Designing a nanobody against a staphylococcal heavy-metal-associated domain

Our target is a heavy-metal-associated domain-containing protein from Staphylococcus, possibly just one domain of it. The site we care about is made mostly of loops, with a little helix alongside. Everything said here about binding, structures and outcomes alike, comes from computational prediction rather than measurement.

Here is the target: MQIDRVFVEGLDEEQQRTDLTQRLNHMIGVKGVSIDGHLQCVTLKYETPMNLNTLEKEIYDAGFKVLRTVKGEITNE

And here is the starting nanobody: DVQLVESGGGLVQPGGSLRLSCAASESGYVRGMMAWYRQGPGEQRELVAVILESDSTLYADSVKGRFTISRDNAKNMVYLLMSNLRPEDTAVYYCNRGSGDPWGQGTQVTVSS

The predicted pose of the binder on its target:
Amino acid sequence: MQIDRVFVEGLDEEQQRTDLTQRLNHMIGVKGVSIDGHLQCVTLKYETPMNLNTLEKEIYDAGFKVLRTVKGEITNE
Amino acid sequence: DVQLVESGGGLVQPGGSLRLSCAASESGYVRGMMAWYRQGPGEQRELVAVILESDSTLYADSVKGRFTISRDNAKNMVYLLMSNLRPEDTAVYYCNRGSGDPWGQGTQVTVSS
């Protein structure tokens, strides 16, 4: 089970966040999607063979811009 | 709602080959993302192979190079070609899209040592 974070431009509206959440949850192998609107950060929980590159492409194909990715769970700093 | 029917399983010796089939009841259904899962005795169901809408494929490390997922949109079928089978491949195999979809009965693959 992998947990990664993707920072995305264009998640200003709640409906955009809801739509992207639903789109990603329908991807095979995705087990959880959480979006923090303040951080513009998508947290993805997924199982192999699903992978981050494929999920990033889906975010891009949905019309959003991926700024950067962080592998692993977001931890308190 | 869509019905998914798996077939093609059976008893095979180690090193053997099988082709599994998955028939979908709704036309056009297999054009979307499709996957094969398996569940061995006393195990949790695991994702084995994925075919994306783009026809790109993903495989679990344990089957990479031995299994091939494919589909025939005209026949509304998804396939899993399994070669060089091992006893640890023994499981009930299911085609599905994951969460939210009904699961079929699956098809039993048994690889005798």
């Amino acid at each position: 089970m992998q947990i990664d974070r993707v920072f995305v431009e264009g998640l200003d509206e709640e409906q955009q966040r809801t739509d992207l959440t639903q789109r990603l949850n329908h991807m095979i192998g995705v087990k959880g999607v959480s979006i923090d609107g303040h951080l513009q950060c998508v947290t993805l929980k997924y199982e192999t063979p699903m992978n981050l590159n494929t999920l990033e492409k889906e975010i891009y194909d949905a019309g959003f811009k991926v700024l950067r990715t962080v592998k692993g769970e977001i931890t308190n700093e | 709602d869509v019905q998914l029917v798996e077939s093609g399983g059976g008893l095979v010796q180690p090193g053997g080959s099988l082709r599994l089939s998955c028939a979908a009841s709704e036309s056009g259904y297999v054009r979307g993302m499709m996957a094969w899962y398996r569940q061995g005795p006393g195990e949790q169901r695991e994702l084995v192979a994925v075919i994306l809408e783009s026809d790109s494929t993903l495989y679990a490390d344990s089957v990479k190079g031995r299994f091939t997922i494919s589909r025939d949109n005209a026949k509304n079928m998804v396939y899993l070609l399994m070669s060089n089978l091992r006893p640890e491949d023994t499981a009930v195999y299911y085609c599905n899209r994951g969460s939210g979809d009904p699961w079929g009965q699956g098809t039993q693959v048994t690889v005798s040592s």

Residues are numbered sequentially along each chain, without an antibody numbering scheme. At the outset, the modelled interface is largely hydrophobic and centers on target Ile28. Around it sit the binder's Met33 and Ala35 from CDR1, Val50 from CDR2 and Leu47 from the framework. Met33 also meets target Met27, Leu47 reaches target Glu47 and Pro49, and Leu58 in CDR2 rests against target Pro49 and Met50.

Every swap is in the nanobody, and each variant is compared with the best design so far, which we call the parent sequence.

We begin with Leu52→Phe + Asn96→Met, which is strongly disfavored by the calculation. In the parent sequence, Leu52 in CDR2 just brushes target Thr54, and Asn96 in CDR3 grazes target Ile28. With both enlarged, the nanobody can no longer be placed reliably on the target. There may be little spare room at these positions, but we cannot tell which swap is responsible.

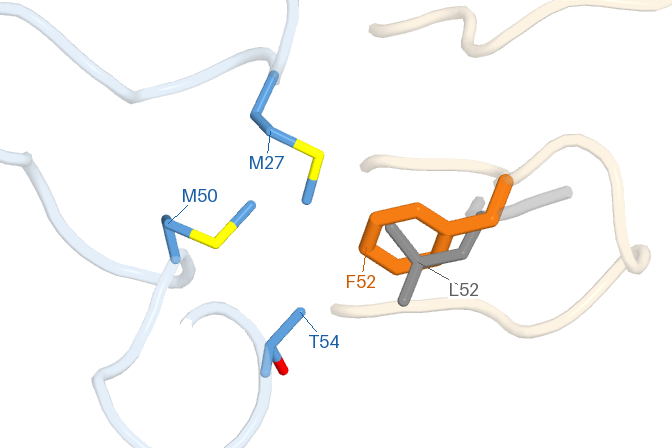
Leu52→Phe is shown near target Met27, Met50 and Thr54, with the old side chain gray, the new one orange and target residues blue. Here and below, any dashes link polar atoms that lie close in one sampled model; some don't hold up in repeat predictions, and the text doesn't count them.

Val50→Glu + Tyr59→Ile + Arg97→Ile is predicted to weaken binding greatly. Binder Val50 normally lies against target Ile28, while Tyr59 in CDR2 and Arg97 in CDR3 only skim target Pro49 and Ile28, respectively. No dependable complex emerges. The glutamate is a natural suspect, since burying a charge against a hydrocarbon side chain is costly, though it is not tested alone.

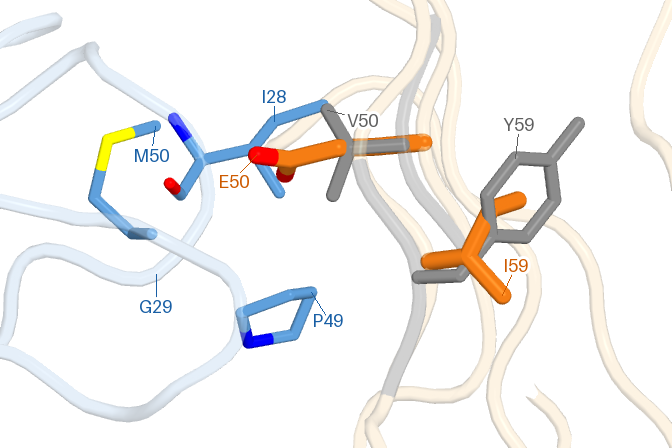
Val50→Glu + Tyr59→Ile is laid onto the parent's pose, beside target Ile28, Gly29, Pro49 and Met50.

With Met33→Tyr + Met34→Trp + Leu58→Ile, the nanobody is far less likely to bind, by the model. These swaps alter the contacts of Met33 with target Met27 and Ile28, and of Leu58 with target Pro49 and Met50. Binder Met34 has only a glancing contact with Ile28 to lose. The variant's placement is uncertain, so we can only suppose that the rings crowd CDR1, or that isoleucine branches in an awkward place.

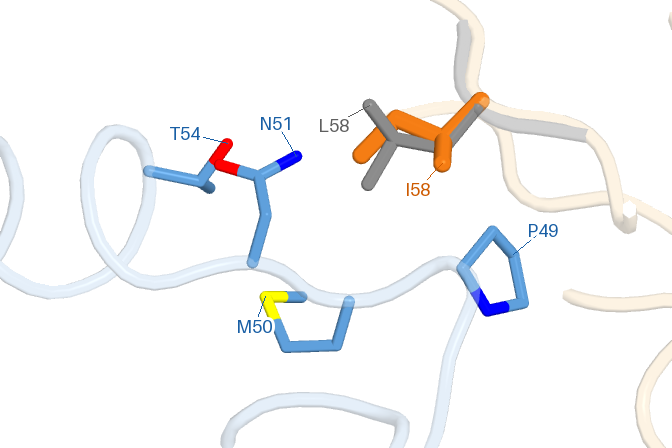
Leu58→Ile is overlaid on the parent's pose, with target Pro49, Met50, Asn51 and Thr54.

Next comes Met33→Gln + Tyr59→Phe, which outperforms the parent sequence in silico. Gln33 keeps methionine's contacts with target Met27 and Ile28, and adds hydrogen bonds to the backbone of target His26 and Ile28. Glutamine has about the same reach as methionine, but ends in an amide that can pair with a loop's exposed backbone. Phe59, like the tyrosine before it, hardly meets target Pro49. The hydrogen bonds are the likelier explanation, although the swaps are not separated. Both are carried forward.

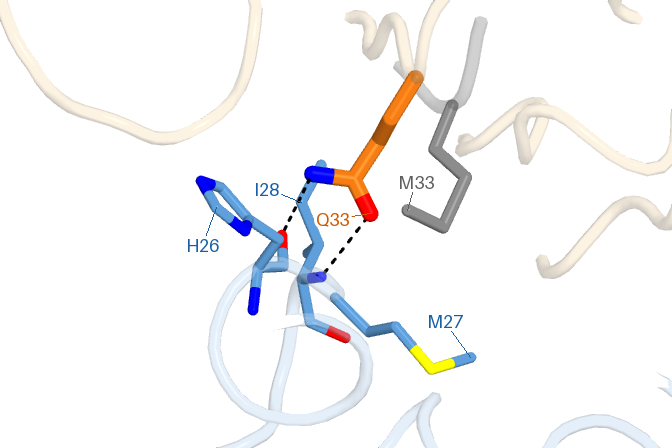
Met33→Gln is shown with target His26, Met27 and Ile28.

The combination Gln33→Met + Val50→Phe + Leu52→Met is predicted to be very harmful. Methionine cannot make the side-chain hydrogen bonds of Gln33, and phenylalanine puts a large ring where valine fits against target Ile28. Binder Leu52, lightly touching target Met27 and Thr54, changes too. The model finds no convincing arrangement, perhaps because lost hydrogen bonds and crowding add up.

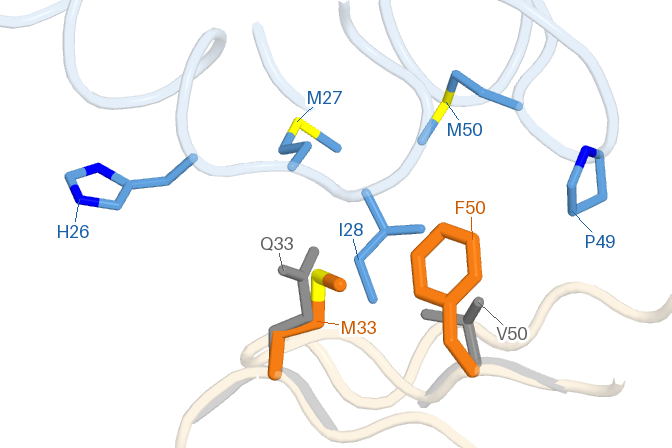
Gln33→Met + Val50→Phe is laid onto the parent's pose, among target His26, Met27, Ile28, Pro49 and Met50.

Ala35→Gly + Phe59→Ile is strongly favored by the calculation. Locally, little changes: before and after, position 35 is in faint contact with target Ile28, and position 59 with target Pro49. But the binder's framework residue Tyr37 now settles against Ile28. Removing the alanine methyl may let the surfaces nest more closely, though the swap at 59 could also contribute. This becomes the parent sequence.

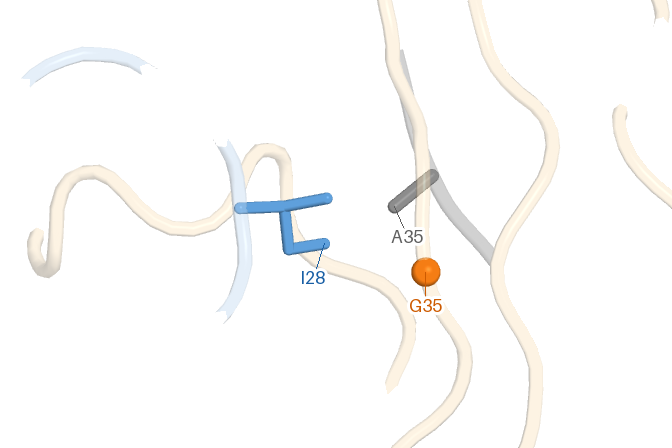
Ala35→Gly is shown beside target Ile28.

Now take Ile59→Phe + Ser99→Tyr + Gly100→Asn, which performs about the same in silico. In CDR3, Ser99 has no lasting contact with the target, whereas Tyr99 lies against target Asn25 and His26 and forms a hydrogen bond to the histidine. Position 100 stays unengaged, and position 59 still grazes target Pro49. The added contacts bring no net gain, and the parent sequence stays.

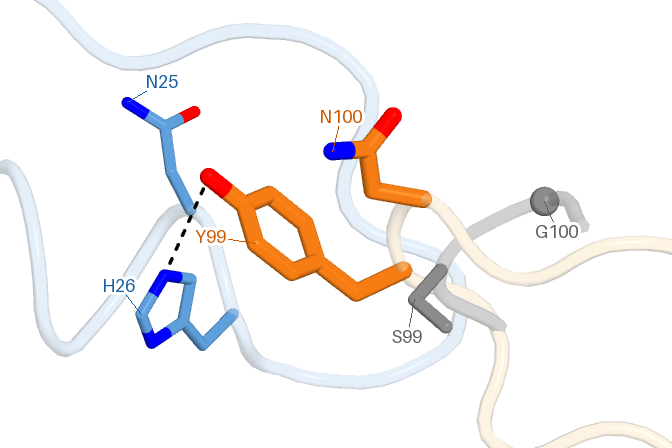
Ser99→Tyr + Gly100→Asn is shown with target Asn25 and His26.

The pair Ile59→Phe + Ser99→Tyr underperforms the parent sequence in silico. Tyr99 again leans on target His26, but without the hydrogen bond or the contact with Asn25, and Phe59 remains at the fringe of target Pro49. Only the absence of Asn100 distinguishes this from the previous variant, so in this setting the asparagine may help position the loop.

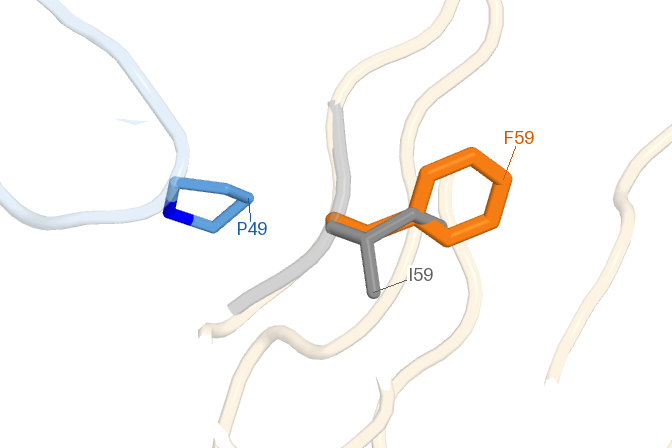
Ile59→Phe is shown next to target Pro49.

Tyr29→Phe + Ile59→Phe + Ser99→Tyr is predicted to strengthen binding. Once more, Tyr99 gains a contact with target His26 and Phe59 skims target Pro49. Comparison with the previous variant isolates the swap at binder position 29, in CDR1, as what turns a loss into a gain. Yet neither tyrosine nor phenylalanine there makes steady contact with the target, so the contacts don't explain it. All three swaps enter the parent sequence.

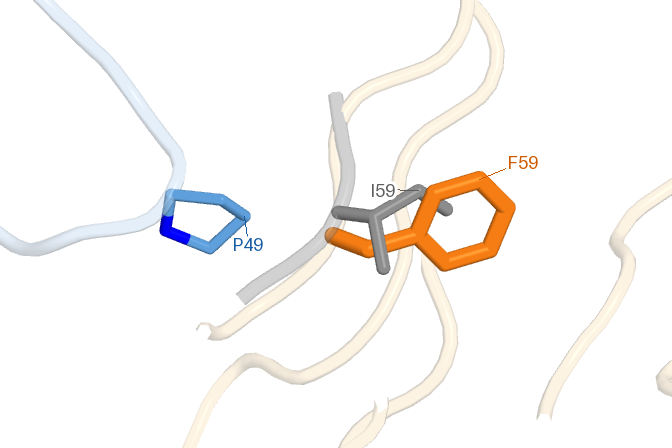
The Ile59→Phe swap of this variant is shown with target Pro49.

The calculation heavily weighs chemistry at two familiar positions in Gly35→Asp + Phe59→Asn, and this variant is far less likely to bind, by the model. Gly35 lies just within reach of target Ile28, and Phe59 of target Pro49. With polar side chains at both, no reliable binding geometry is found. Aspartate plausibly brings both bulk and charge too close to the isoleucine, but the asparagine may share the blame.

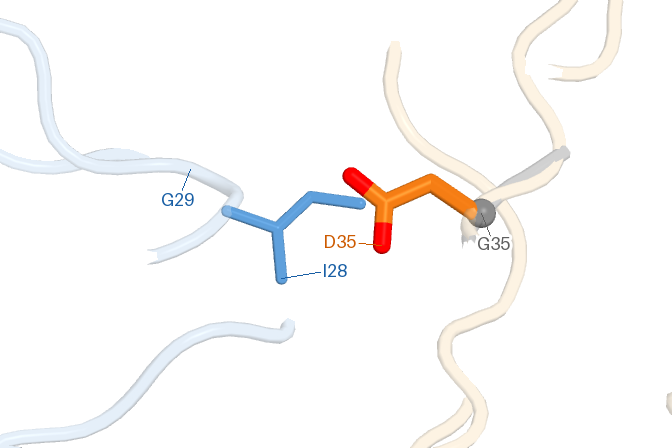
Gly35→Asp is overlaid on the parent's pose, near target Ile28 and Gly29.

Gly100→Asn + Asp101→Ala is predicted to be harmless, with no clear benefit. Asn100 picks up a slight contact with target His26, while position 101 has no steady partner on the target with or without its charge. This stretch of CDR3 seems tolerant, and neither swap is kept.

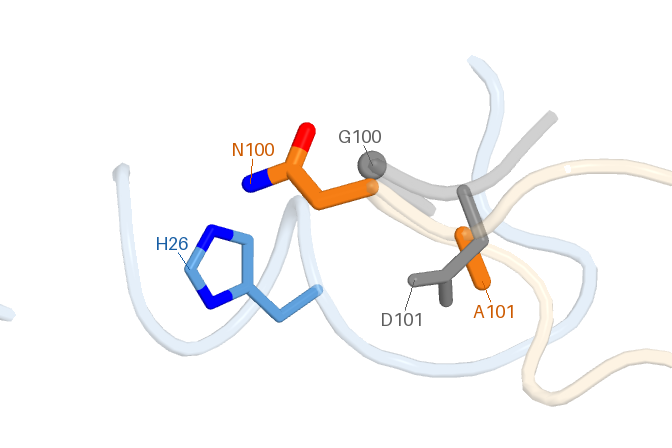
Gly100→Asn + Asp101→Ala is shown with target His26.

Arg31→Ser + Gly100→Asn leaves predicted binding essentially unchanged. Position 31 in CDR1 does not engage the target as either arginine or serine, and Asn100 again only brushes target His26. Both appear peripheral, and we keep the parent sequence.

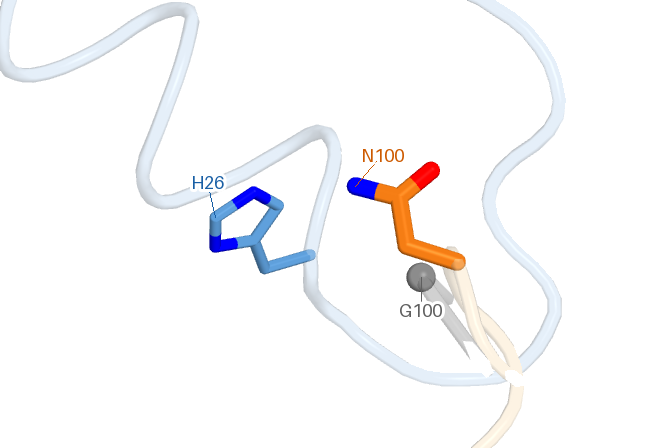
Gly100→Asn is shown near target His26.

Then we have Leu52→Met + Tyr99→Trp, which underperforms by a wide margin in silico. Tryptophan rests against target His26 as tyrosine does. At binder position 52, light contacts with target Ile28 and Thr54 give way to equally light ones with Met27 and Ile28. Such modest shifts do not account for so large a loss, and either swap could be the cause.

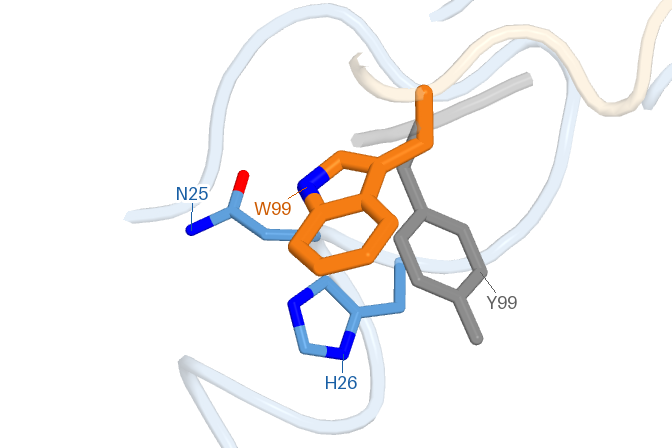
Tyr99→Trp is shown alongside target Asn25 and His26.

Met34→Asp + Gly35→Tyr + Gly98→Arg is sharply disfavored by the calculation. In the parent sequence, all three positions sit at the edge of target Ile28, and the variant has no trustworthy placement. Replacing two glycines with large side chains, while adding charges near a hydrophobic contact, could obstruct the interface or disturb the nanobody's own fold.

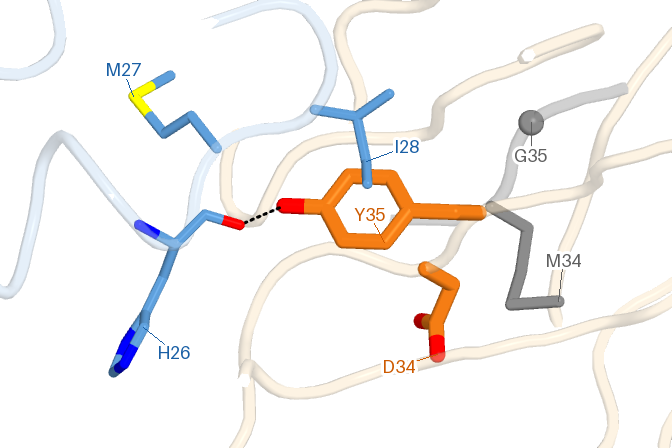
Met34→Asp + Gly35→Tyr is laid onto the parent's pose, with target His26, Met27 and Ile28.

Gly35→Ala + Phe59→Tyr + Tyr99→Ser restores three starting residues and is predicted to weaken binding substantially. Ala35 presses against target Ile28, and binder Tyr37 loses its contact there. Ser99 gives up the contact with target His26, while position 59 stays marginal to target Pro49. The behavior of Tyr37 mirrors what we saw when glycine came in, supporting the idea that even a methyl at 35 holds it away. How much of the loss comes from that remains open.

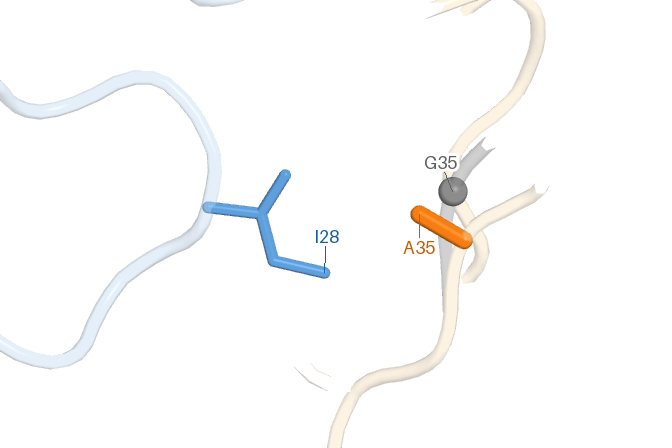
Gly35→Ala is shown beside target Ile28.

For Asn96→Leu + Tyr99→Ser, the predicted effect is very harmful. Leu96 grazes target Ile28 just as asparagine does, and Ser99 retains only a trace of the contact with target His26. Elsewhere, binder Tyr37 leaves Ile28 and forms a hydrogen bond to target Glu47, which binder Leu47 now also contacts. The interface seems to shift, and the new hydrogen bond apparently cannot make up for the lost aromatic contacts. The parent sequence stands.

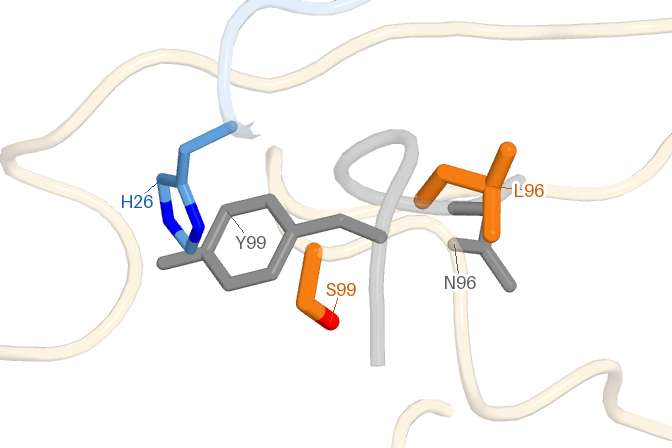
Asn96→Leu + Tyr99→Ser is shown with target His26.

The best design overall is therefore the variant that introduced Phe29. Relative to the start, it carries Tyr29→Phe + Met33→Gln + Ala35→Gly + Tyr59→Phe + Ser99→Tyr. It far outperforms the starting nanobody in silico, and its interface is predicted with confidence.

Here is its sequence: DVQLVESGGGLVQPGGSLRLSCAASESGFVRGQMGWYRQGPGEQRELVAVILESDSTLFADSVKGRFTISRDNAKNMVYLLMSNLRPEDTAVYYCNRGYGDPWGQGTQVTVSS

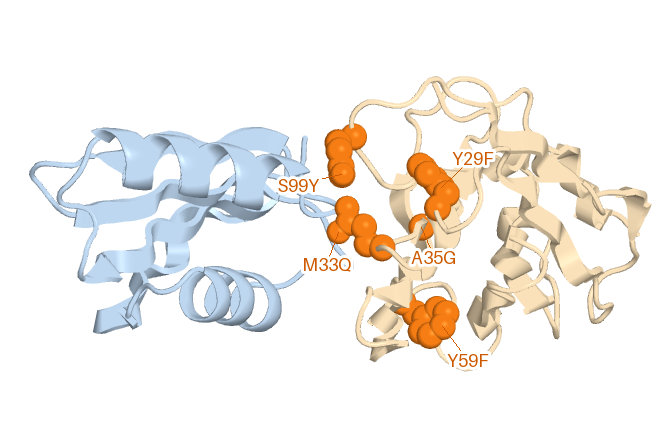
The whole final complex is shown with the target pale blue, the binder pale orange and the side chains that differ from the start as orange spheres.

So what does this target want from a binder? The predictions favor a snug hydrophobic seat for target Ile28, built from binder Tyr37, Leu47 and a compact Val50, with glycine at 35 apparently making room. Binder Leu47 also covers target Pro49, and Leu58 covers Pro49 and Met50. At binder position 33 they favor glutamine, which combines close contact with hydrogen bonds to the target backbone. At 99 they favor tyrosine against target His26, in the company of binder Phe29, whose benefit the contacts leave unexplained.

The predictions disfavor variants that bring charge or bulk to binder positions 34, 35 and 50, or that separate Tyr37 from target Ile28. Variants replacing binder Leu52 or Asn96 also fare poorly, although all these warnings come from combined swaps. The room for change appears to lie at binder positions 31, 100 and 101, outside the core of the interface.